# Reading an antibody interface on a DUF86 protein, substitution by substitution

The target is a DUF86 domain-containing protein from Planctomycetota, and the sequence may cover just one domain of it. The antibody Fv studied here sits against two helical stretches and the loop between them.

Target sequence: MQPETRKFLYDVFQACEGLLEFTEGKNLADYKAELLLRSGVERQLMIIGEALSQAEKIDSNISNTISNIRQIVNLRNVIVHGYSTIENETIWGILQEHVPKLHEQVKILLGK

Starting Fv: VH: DVQLQESGPSLVKPSQTLSLTCSVTGDSISEGKWSWIRKFPGNRLEYMGYVDESGDTYYNPSLKSRISITRDTSKNQYYLDLNSVTTEDTATYYCANGYLSYWGQGTLVTVSA VL: DIVLTQSPATLSVTPGNSVSLSCRASQSIDENLHWYQQKSHESPRLLIKFAWIRHSGIPSRFSGSGSGTDFTLSINSVETEDFGMYFCQQGLNGKVTFGGGTKLEIK

Computed backbone of the complex, before any changes:
Amino acid sequence: MQPETRKFLYDVFQACEGLLEFTEGKNLADYKAELLLRSGVERQLMIIGEALSQAEKIDSNISNTISNIRQIVNLRNVIVHGYSTIENETIWGILQEHVPKLHEQVKILLGK
Amino acid sequence: DVQLQESGPSLVKPSQTLSLTCSVTGDSISEGKWSWIRKFPGNRLEYMGYVDESGDTYYNPSLKSRISITRDTSKNQYYLDLNSVTTEDTATYYCANGYLSYWGQGTLVTVSA
Amino acid sequence: DIVLTQSPATLSVTPGNSVSLSCRASQSIDENLHWYQQKSHESPRLLIKFAWIRHSGIPSRFSGSGSGTDFTLSINSVETEDFGMYFCQQGLNGKVTFGGGTKLEIK
Repeated sequence: MQPETRKFLYDVFQACEGLLEFTEGKNLADYKAELLLRSGVERQLMIIGEALSQAEKIDSNISNTISNIRQIVNLRNVIVHGYSTIENETIWGILQEHVPKLHEQVKILLGK
Repeated sequence: DVQLQESGPSLVKPSQTLSLTCSVTGDSISEGKWSWIRKFPGNRLEYMGYVDESGDTYYNPSLKSRISITRDTSKNQYYLDLNSVTTEDTATYYCANGYLSYWGQGTLVTVSA
Repeated sequence: DIVLTQSPATLSVTPGNSVSLSCRASQSIDENLHWYQQKSHESPRLLIKFAWIRHSGIPSRFSGSGSGTDFTLSINSVETEDFGMYFCQQGLNGKVTFGGGTKLEIK
């Protein structure tokens, strides 16, 4: 794995760790009520999308391990339109189903 | 949970105004966008418009001269007025949130002499 | 205005088989394509947001794919409760449009 690819995957891993920490012990009602939590989550999802896009450009083989990589990269498009186009329930679904999965997949690629 | 419920007459005469109410529970209509949609016989859906958190509206251009969407935040209700109806306005009318993720049960409105 | 064209208009399937429903946009809408199910005398039920994100409570046999102009809803191992109408919807720039629908019926 090229050093630059490893750097981007580490950024993804750290963002996933942050998301898991931010949402620990929280539920959908908490997410809907807490502006700071929502803002932090959206920022980390943007970081994930950008870092995965860059890593895939360098090493397309990461898609053999990271499921839904194109869809995760494309979350940037959804988030960039802001709160008026993406519902809190939709982001919460991503946090509950897809972030833990991505975290484990990136962990495998990094040899952790 | 967010719930929406349409209410109003089921029969309206041509040239009159169709007026419907959407009652919302589990969320405040003072935030976000709140929509009206209709489904014609033959399963064609048409987005009619919304009212937003500032009280500003968007209307489908095909309806712009005839449609008015208003709200009363103290009652947590918003309203549809469709002027000068014809039999072609016969449809099931739905209210929904701005994301179109919560819908009312729908109310059939027939326009007939 | 962005036109959404759904095909086929009607799809007959034996329960247990898998199906794919198509939605094509008249111009690129990126992933801004959403899928709904509507059974007789019911309101539309949101299935998939943003082409691929399954809505809360939707069974995993439903999945969505596509980007740009070509989108697919897949139903693996269709169940008897899945029969009904399916609509795609987009709302790019606040201008909501719907597809004409696909009727999924028992073969």

Heavy- and light-chain residues carry the prefixes H: and L:, target residues have none, and numbering runs sequentially along each chain. All structures and changes in binding described here are predictions, not measurements.

At the start, CDR-H3 hydrogen bonds to the loop and its edge: H:Y99 to the backbone of Y83, H:S101 to E87 and H:Y102 to E89. CDR-L2 lies across the helices with L:F50, L:W52, L:I53 and L:R54, while L:E31 in CDR-L1 reaches N74. Each mutant is built on, and compared with, the best design so far, called the baseline.

## L:W52F

L:W52F is a poorer predicted binder than the starting design. The tryptophan rests against N68, Q71, L75 and H98, spanning both helical stretches. Phenylalanine is smaller and may cover that surface less well here, but the mutant cannot be placed reliably enough to tell.

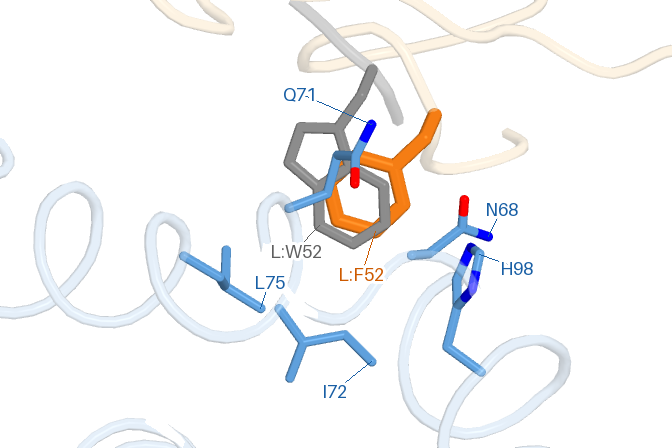
L:W52F near N68, Q71, I72, L75 and H98, with the old side chain in gray, the new one in orange and target residues in blue. Throughout, dashed lines are the polar contacts of just the one model drawn; some don't hold up in repeat predictions, and the text doesn't count them.

## H:Y99K

With H:Y99K, computed binding goes down sharply. Besides its hydrogen bond to the Y83 backbone, the tyrosine lies against I86 and E87. The mutant's position is uncertain, but a flexible lysine is probably a poor stand-in for a flat ring, even beside a glutamate.

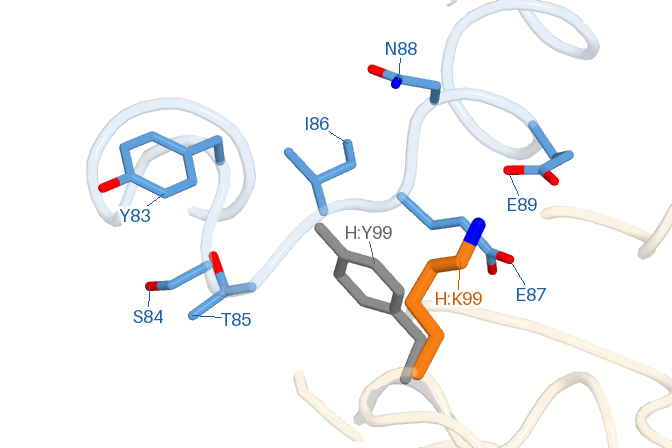
H:Y99K laid onto the earlier design's pose, beside the target stretch from Y83 to E89.

## H:Y102H and L:W52V

Together, H:Y102H and L:W52V are expected to reduce affinity greatly. Histidine may be too short to reach E89 as the tyrosine does, and valine offers far less surface to Q71, L75 and H98. No dependable model of the complex emerges, and the two effects cannot be separated.

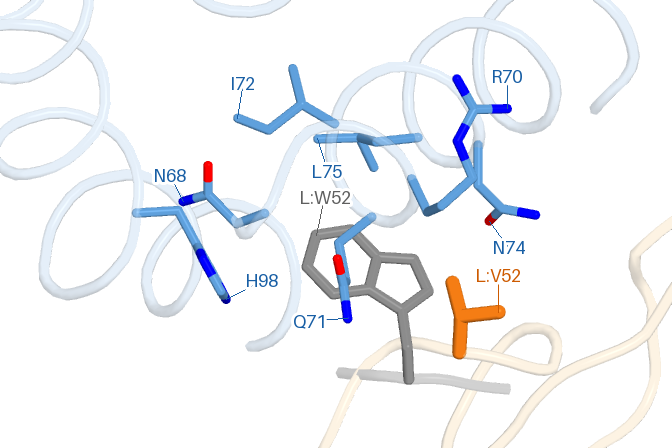
L:W52V with nearby target residues, including N68, Q71, L75 and H98.

## L:R54D

L:R54D lowers computed binding. The arginine forms a salt bridge with E97, and aspartate would put a negative charge near that acid. Repulsion is a reasonable guess, although the new arrangement is unresolved.

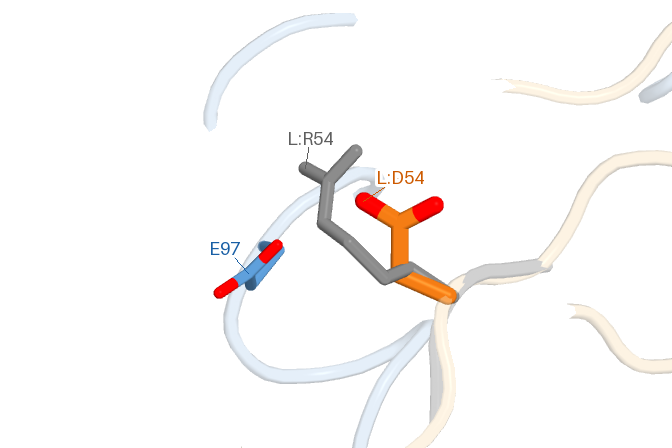
L:R54D and the target's E97.

## H:N97Q and L:R54N

The double mutant H:N97Q with L:R54N is a much poorer predicted binder. H:N97 only grazes E87, whereas L:R54 pairs with E97 through a charge that asparagine lacks. Losing that pairing is a plausible cause, but the placement is unreliable and the longer glutamine could also contribute.

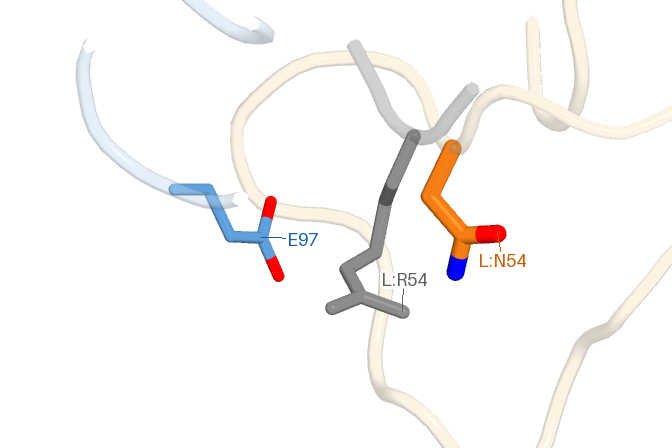
L:R54N shown with E97.

## L:H55W

L:H55W is expected to enhance affinity greatly, and it becomes the baseline. The histidine has no lasting contact with the target, while tryptophan settles against E87, E89 and T90. Its broad ring probably covers the carbon-rich parts of these polar side chains.

The neighbors adjust too. L:K49 gains a salt bridge with E87, the backbone of L:W52 hydrogen bonds to H98, and L:I53 meets G93, although H:Y99 loses touch with I86.

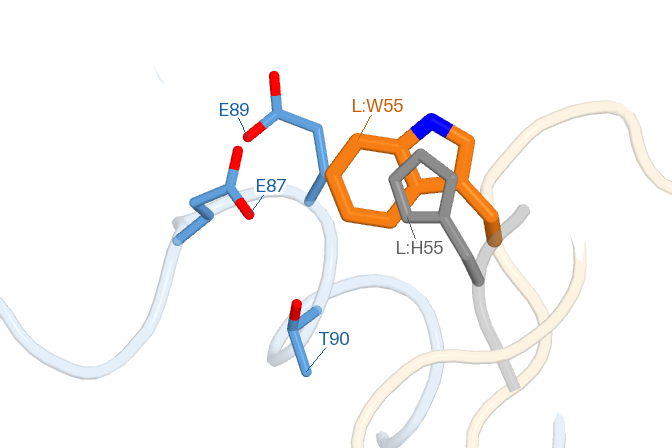
L:H55W beside E87, E89 and T90.

## H:S101D

Computed binding falls steeply with H:S101D. The serine hydroxyl hydrogen bonds to E87. Aspartate normally cannot donate that bond and would bring like charges together, a likely explanation that the uncertain model cannot confirm.

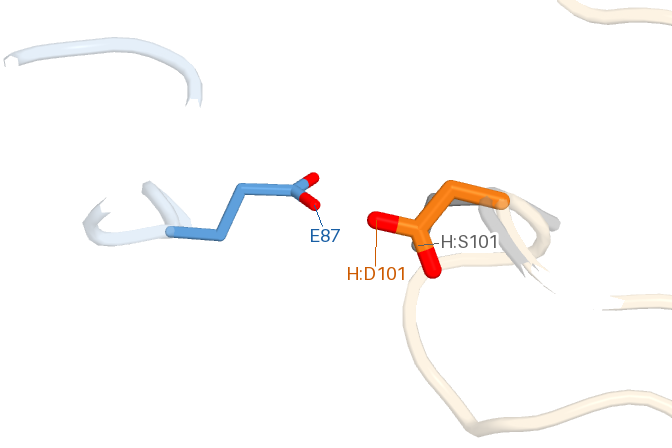
H:S101D and the target's E87.

## L:W55N

L:W55N makes a far poorer predicted binder. The mutant has no trustworthy placement, so its contacts are unknown. A small amide presumably cannot replace the surface that tryptophan spreads over E87, E89 and T90.

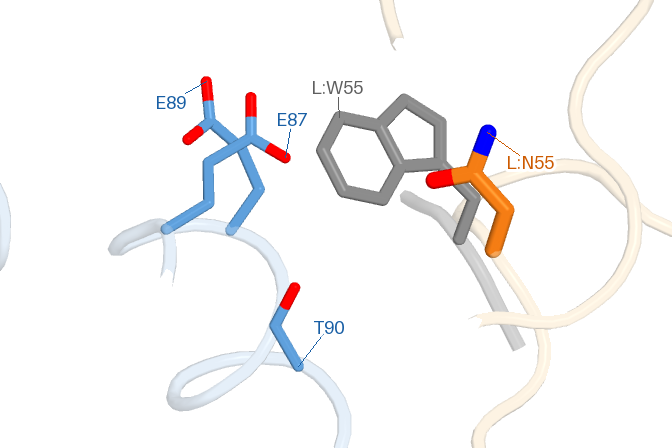
L:W55N with E87, E89 and T90.

## L:R54F

A large loss of affinity is expected from L:R54F. Phenylalanine still touches E97, but the salt bridge is gone, as are the contacts of H:Y99 with S84 and L:I53 with G93. Simply reaching the glutamate appears to be no replacement for pairing with its charge.

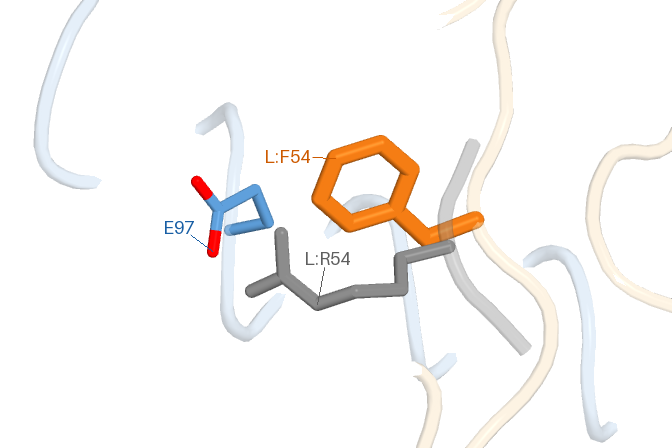
L:R54F next to E97.

## L:R54Y

L:R54Y also sends computed binding far down. Tyrosine leans on both E97 and H98, yet it forms no salt bridge, and L:I53 again parts from G93. Every replacement tried here removes the positive charge, which suggests that the charge is what this position supplies.

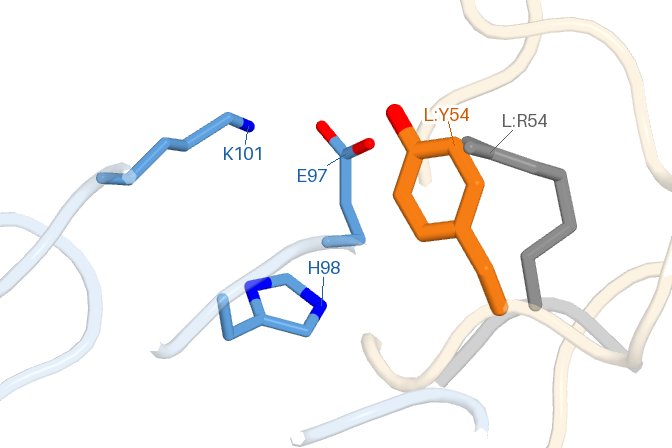
L:R54Y near E97, H98 and K101.

## L:E31K

The L:E31K mutant is a poorer predicted binder. In the baseline, the glutamate lies against Q71 and hydrogen bonds to N74. Lysine keeps only the Q71 contact, so it seems to give up N74 without adding anything locally. A new salt bridge elsewhere, between H:D1 and the target's K32, does not make up the difference.

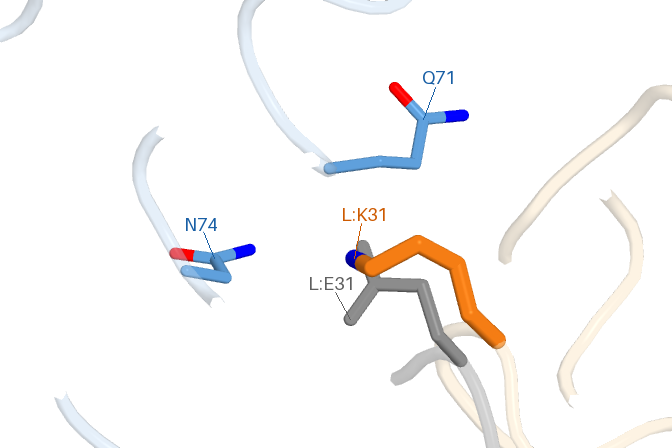
L:E31K beside Q71 and N74.

## L:F50N and L:W55K

Combining L:F50N with L:W55K is expected to reduce affinity considerably. L:F50 rests on T90, whereas asparagine only brushes I86 and T90. L:K55 makes a salt bridge with E89 in place of the tryptophan's broad contact. Meanwhile, L:K49 trades its salt bridge with E87 for contact with T90, and the L:G66 backbone bonds to Q71.

The new charge pair evidently cannot offset the removal of two aromatic rings, though neither substitution can be blamed alone.

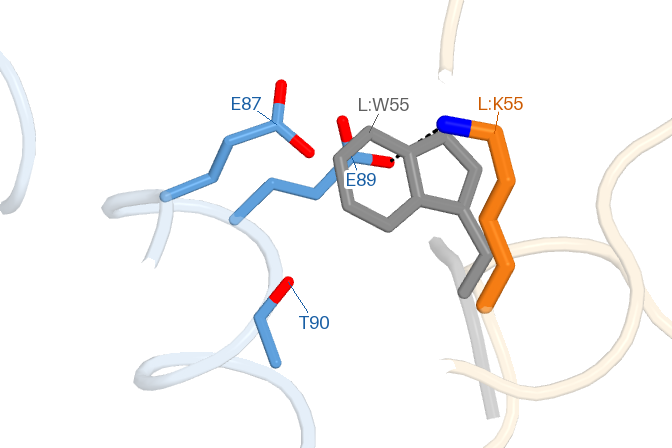
L:W55K with E87, E89 and T90.

## H:Y99H and L:W55H

With H:Y99H and L:W55H together, computed binding drops a long way. H:Y99 lies along S84, T85 and E87, and histidine retains only E87. At L:55, histidine keeps only E89, and the salt bridge from L:K49 to E87 disappears. Undoing the earlier tryptophan gain could explain much of the loss, leaving the share of H:Y99H unclear.

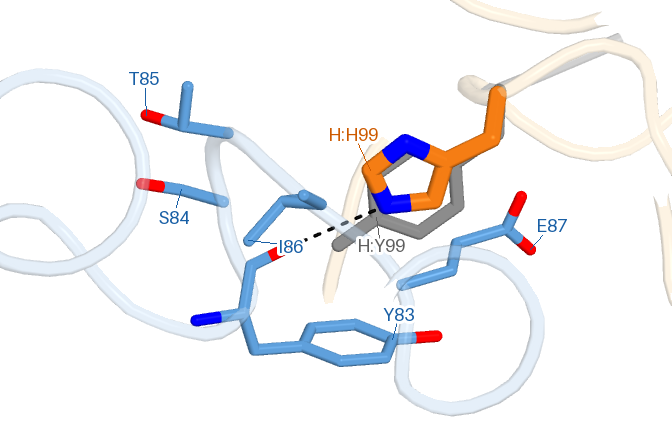
H:Y99H beside the target loop from Y83 to E87.

## L:W52H

L:W52H is a much poorer predicted binder. Histidine preserves the contact and backbone hydrogen bond with H98 but loses N68, Q71 and I72. The smaller, more polar ring seems unable to span the two helices. H:D1 again pairs with K32, without rescuing the result.

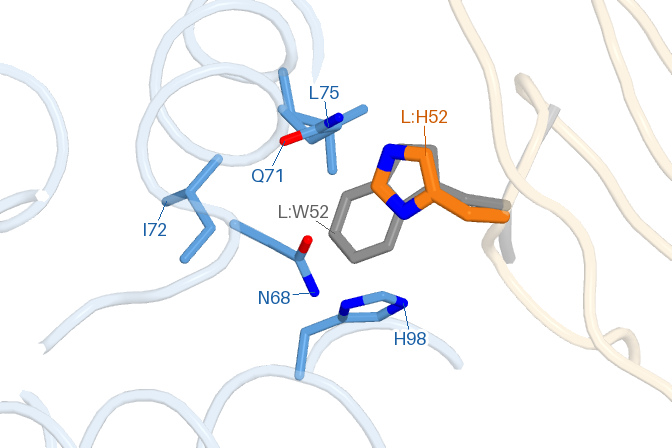
L:W52H among N68, Q71, I72, L75 and H98.

## L:W52F and L:L92Q

Computed binding goes up with L:W52F and L:L92Q, and both are carried into the baseline. Phenylalanine keeps N68, Q71 and H98, including the backbone hydrogen bond, and touches L75 in place of I72. Neither leucine nor glutamine at L:92 holds a steady target contact in this comparison.

The contacts do not explain the gain well. L:W52F alone lowered predicted binding in the starting design, so the difference could come from L:Q92, from the presence of L:W55, or from the combination.

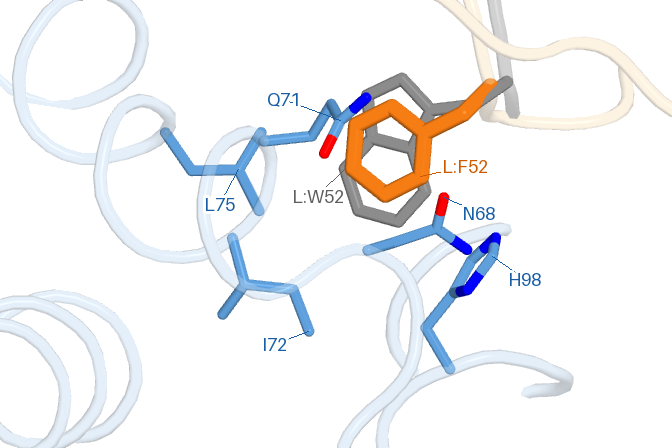
L:W52F among N68, Q71, I72, L75 and H98.

## L:F52S

L:F52S is expected to reduce affinity severely. Serine touches only Q71, giving up N68, L75 and H98. The effects spread: H:Y99 loses its bond to the Y83 backbone, L:E31 leaves Q71 and L:I53 leaves G93, although L:W55 picks up T90. The ring may therefore help seat the whole Fv.

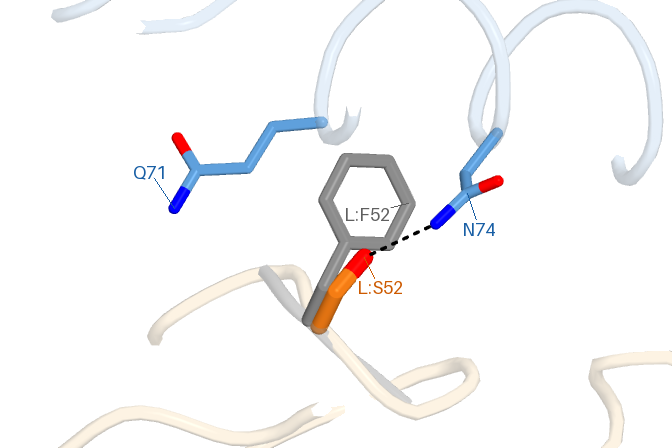
L:F52S near Q71 and N74, with the old binder laid onto the new pose.

## L:F52L

L:F52L likewise gives a far poorer predicted binder. Leucine holds on to Q71 and H98, backbone bond included, but misses N68 and L75, and H:Y99 again loses its bond to Y83. Hydrophobicity alone seems insufficient, since this surface apparently suits a broad, flat side chain.

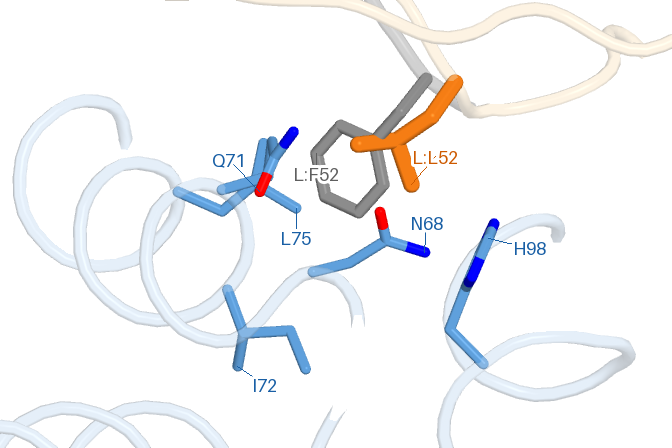
L:F52L with N68, Q71, I72, L75 and H98.

## L:E31I

L:E31I is a better predicted binder and becomes the baseline. Isoleucine gives up the glutamate's hydrogen bond to N74, but stays against Q71 and N74 and adds the nonpolar L75 and V78. Next door, L:D30 now contacts N74 and hydrogen bonds to it and to N77.

The likely benefit is that isoleucine covers a hydrophobic patch while its neighbor takes over the polar role. Lysine at this position achieved neither.

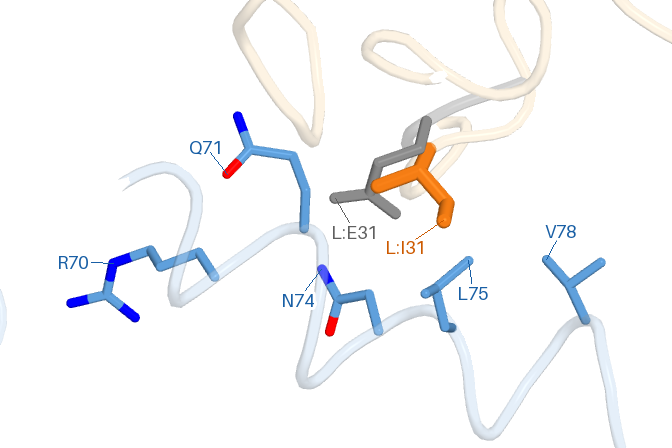
L:E31I beside R70, Q71, N74, L75 and V78.

## The resulting design

The best design overall carries L:E31I, L:W52F, L:H55W and L:L92Q, with the heavy chain unchanged. It is a far better predicted binder than the start, and its interface is modelled with confidence.

Final Fv: VH: DVQLQESGPSLVKPSQTLSLTCSVTGDSISEGKWSWIRKFPGNRLEYMGYVDESGDTYYNPSLKSRISITRDTSKNQYYLDLNSVTTEDTATYYCANGYLSYWGQGTLVTVSA VL: DIVLTQSPATLSVTPGNSVSLSCRASQSIDINLHWYQQKSHESPRLLIKFAFIRWSGIPSRFSGSGSGTDFTLSINSVETEDFGMYFCQQGQNGKVTFGGGTKLEIK

In this model CDR-L3 also engages the target loop. L:Q92 rests on T85 and hydrogen bonds to the backbone of S84 and T85, and L:N93 bonds to the S84 backbone. This suggests a role for the glutamine, although it was never tested alone.

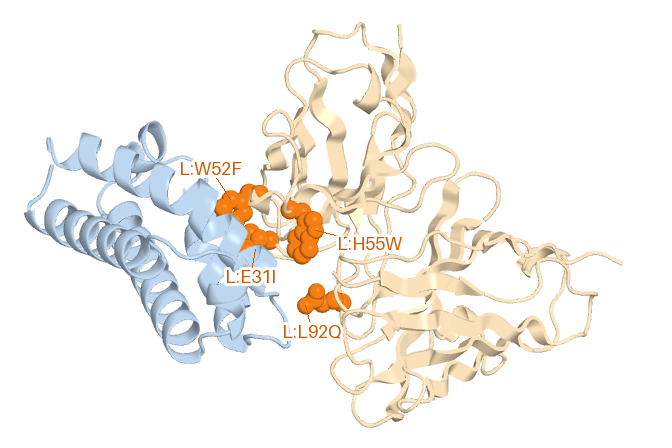
The final complex, with the target in pale blue, the binder in pale orange and side chains that differ from the start as orange spheres.

## What this target wants from a binder

The predictions favor an interface centered on CDR-L2. L:55 is best served by tryptophan over E87 and E89, and L:54 by arginine paired with E97. L:52 calls for a large, mostly nonpolar aromatic ring between Q71 and H98, with the choice of phenylalanine or tryptophan depending on the rest of the design. L:F50 and L:I53 pack around T90, and L:K49 pairs with E87, though none of these was varied alone.

At L:31, the predictions favor a hydrophobic side chain against L75 and V78, with L:D30 bonding to the nearby asparagines. In CDR-H3, they favor keeping the tyrosine at H:99 and the small hydroxyl at H:101, while the evidence for H:Y102 is less direct.

The changes to avoid, by these predictions, are smaller or non-aromatic replacements for the rings at L:52 and L:55, loss of the positive charge at L:54, and acids facing E87 or E97. Nor is a nearby glutamate reason enough to add lysine: both mutants that swap an aromatic ring for it beside E87 and E89 are much poorer predicted binders.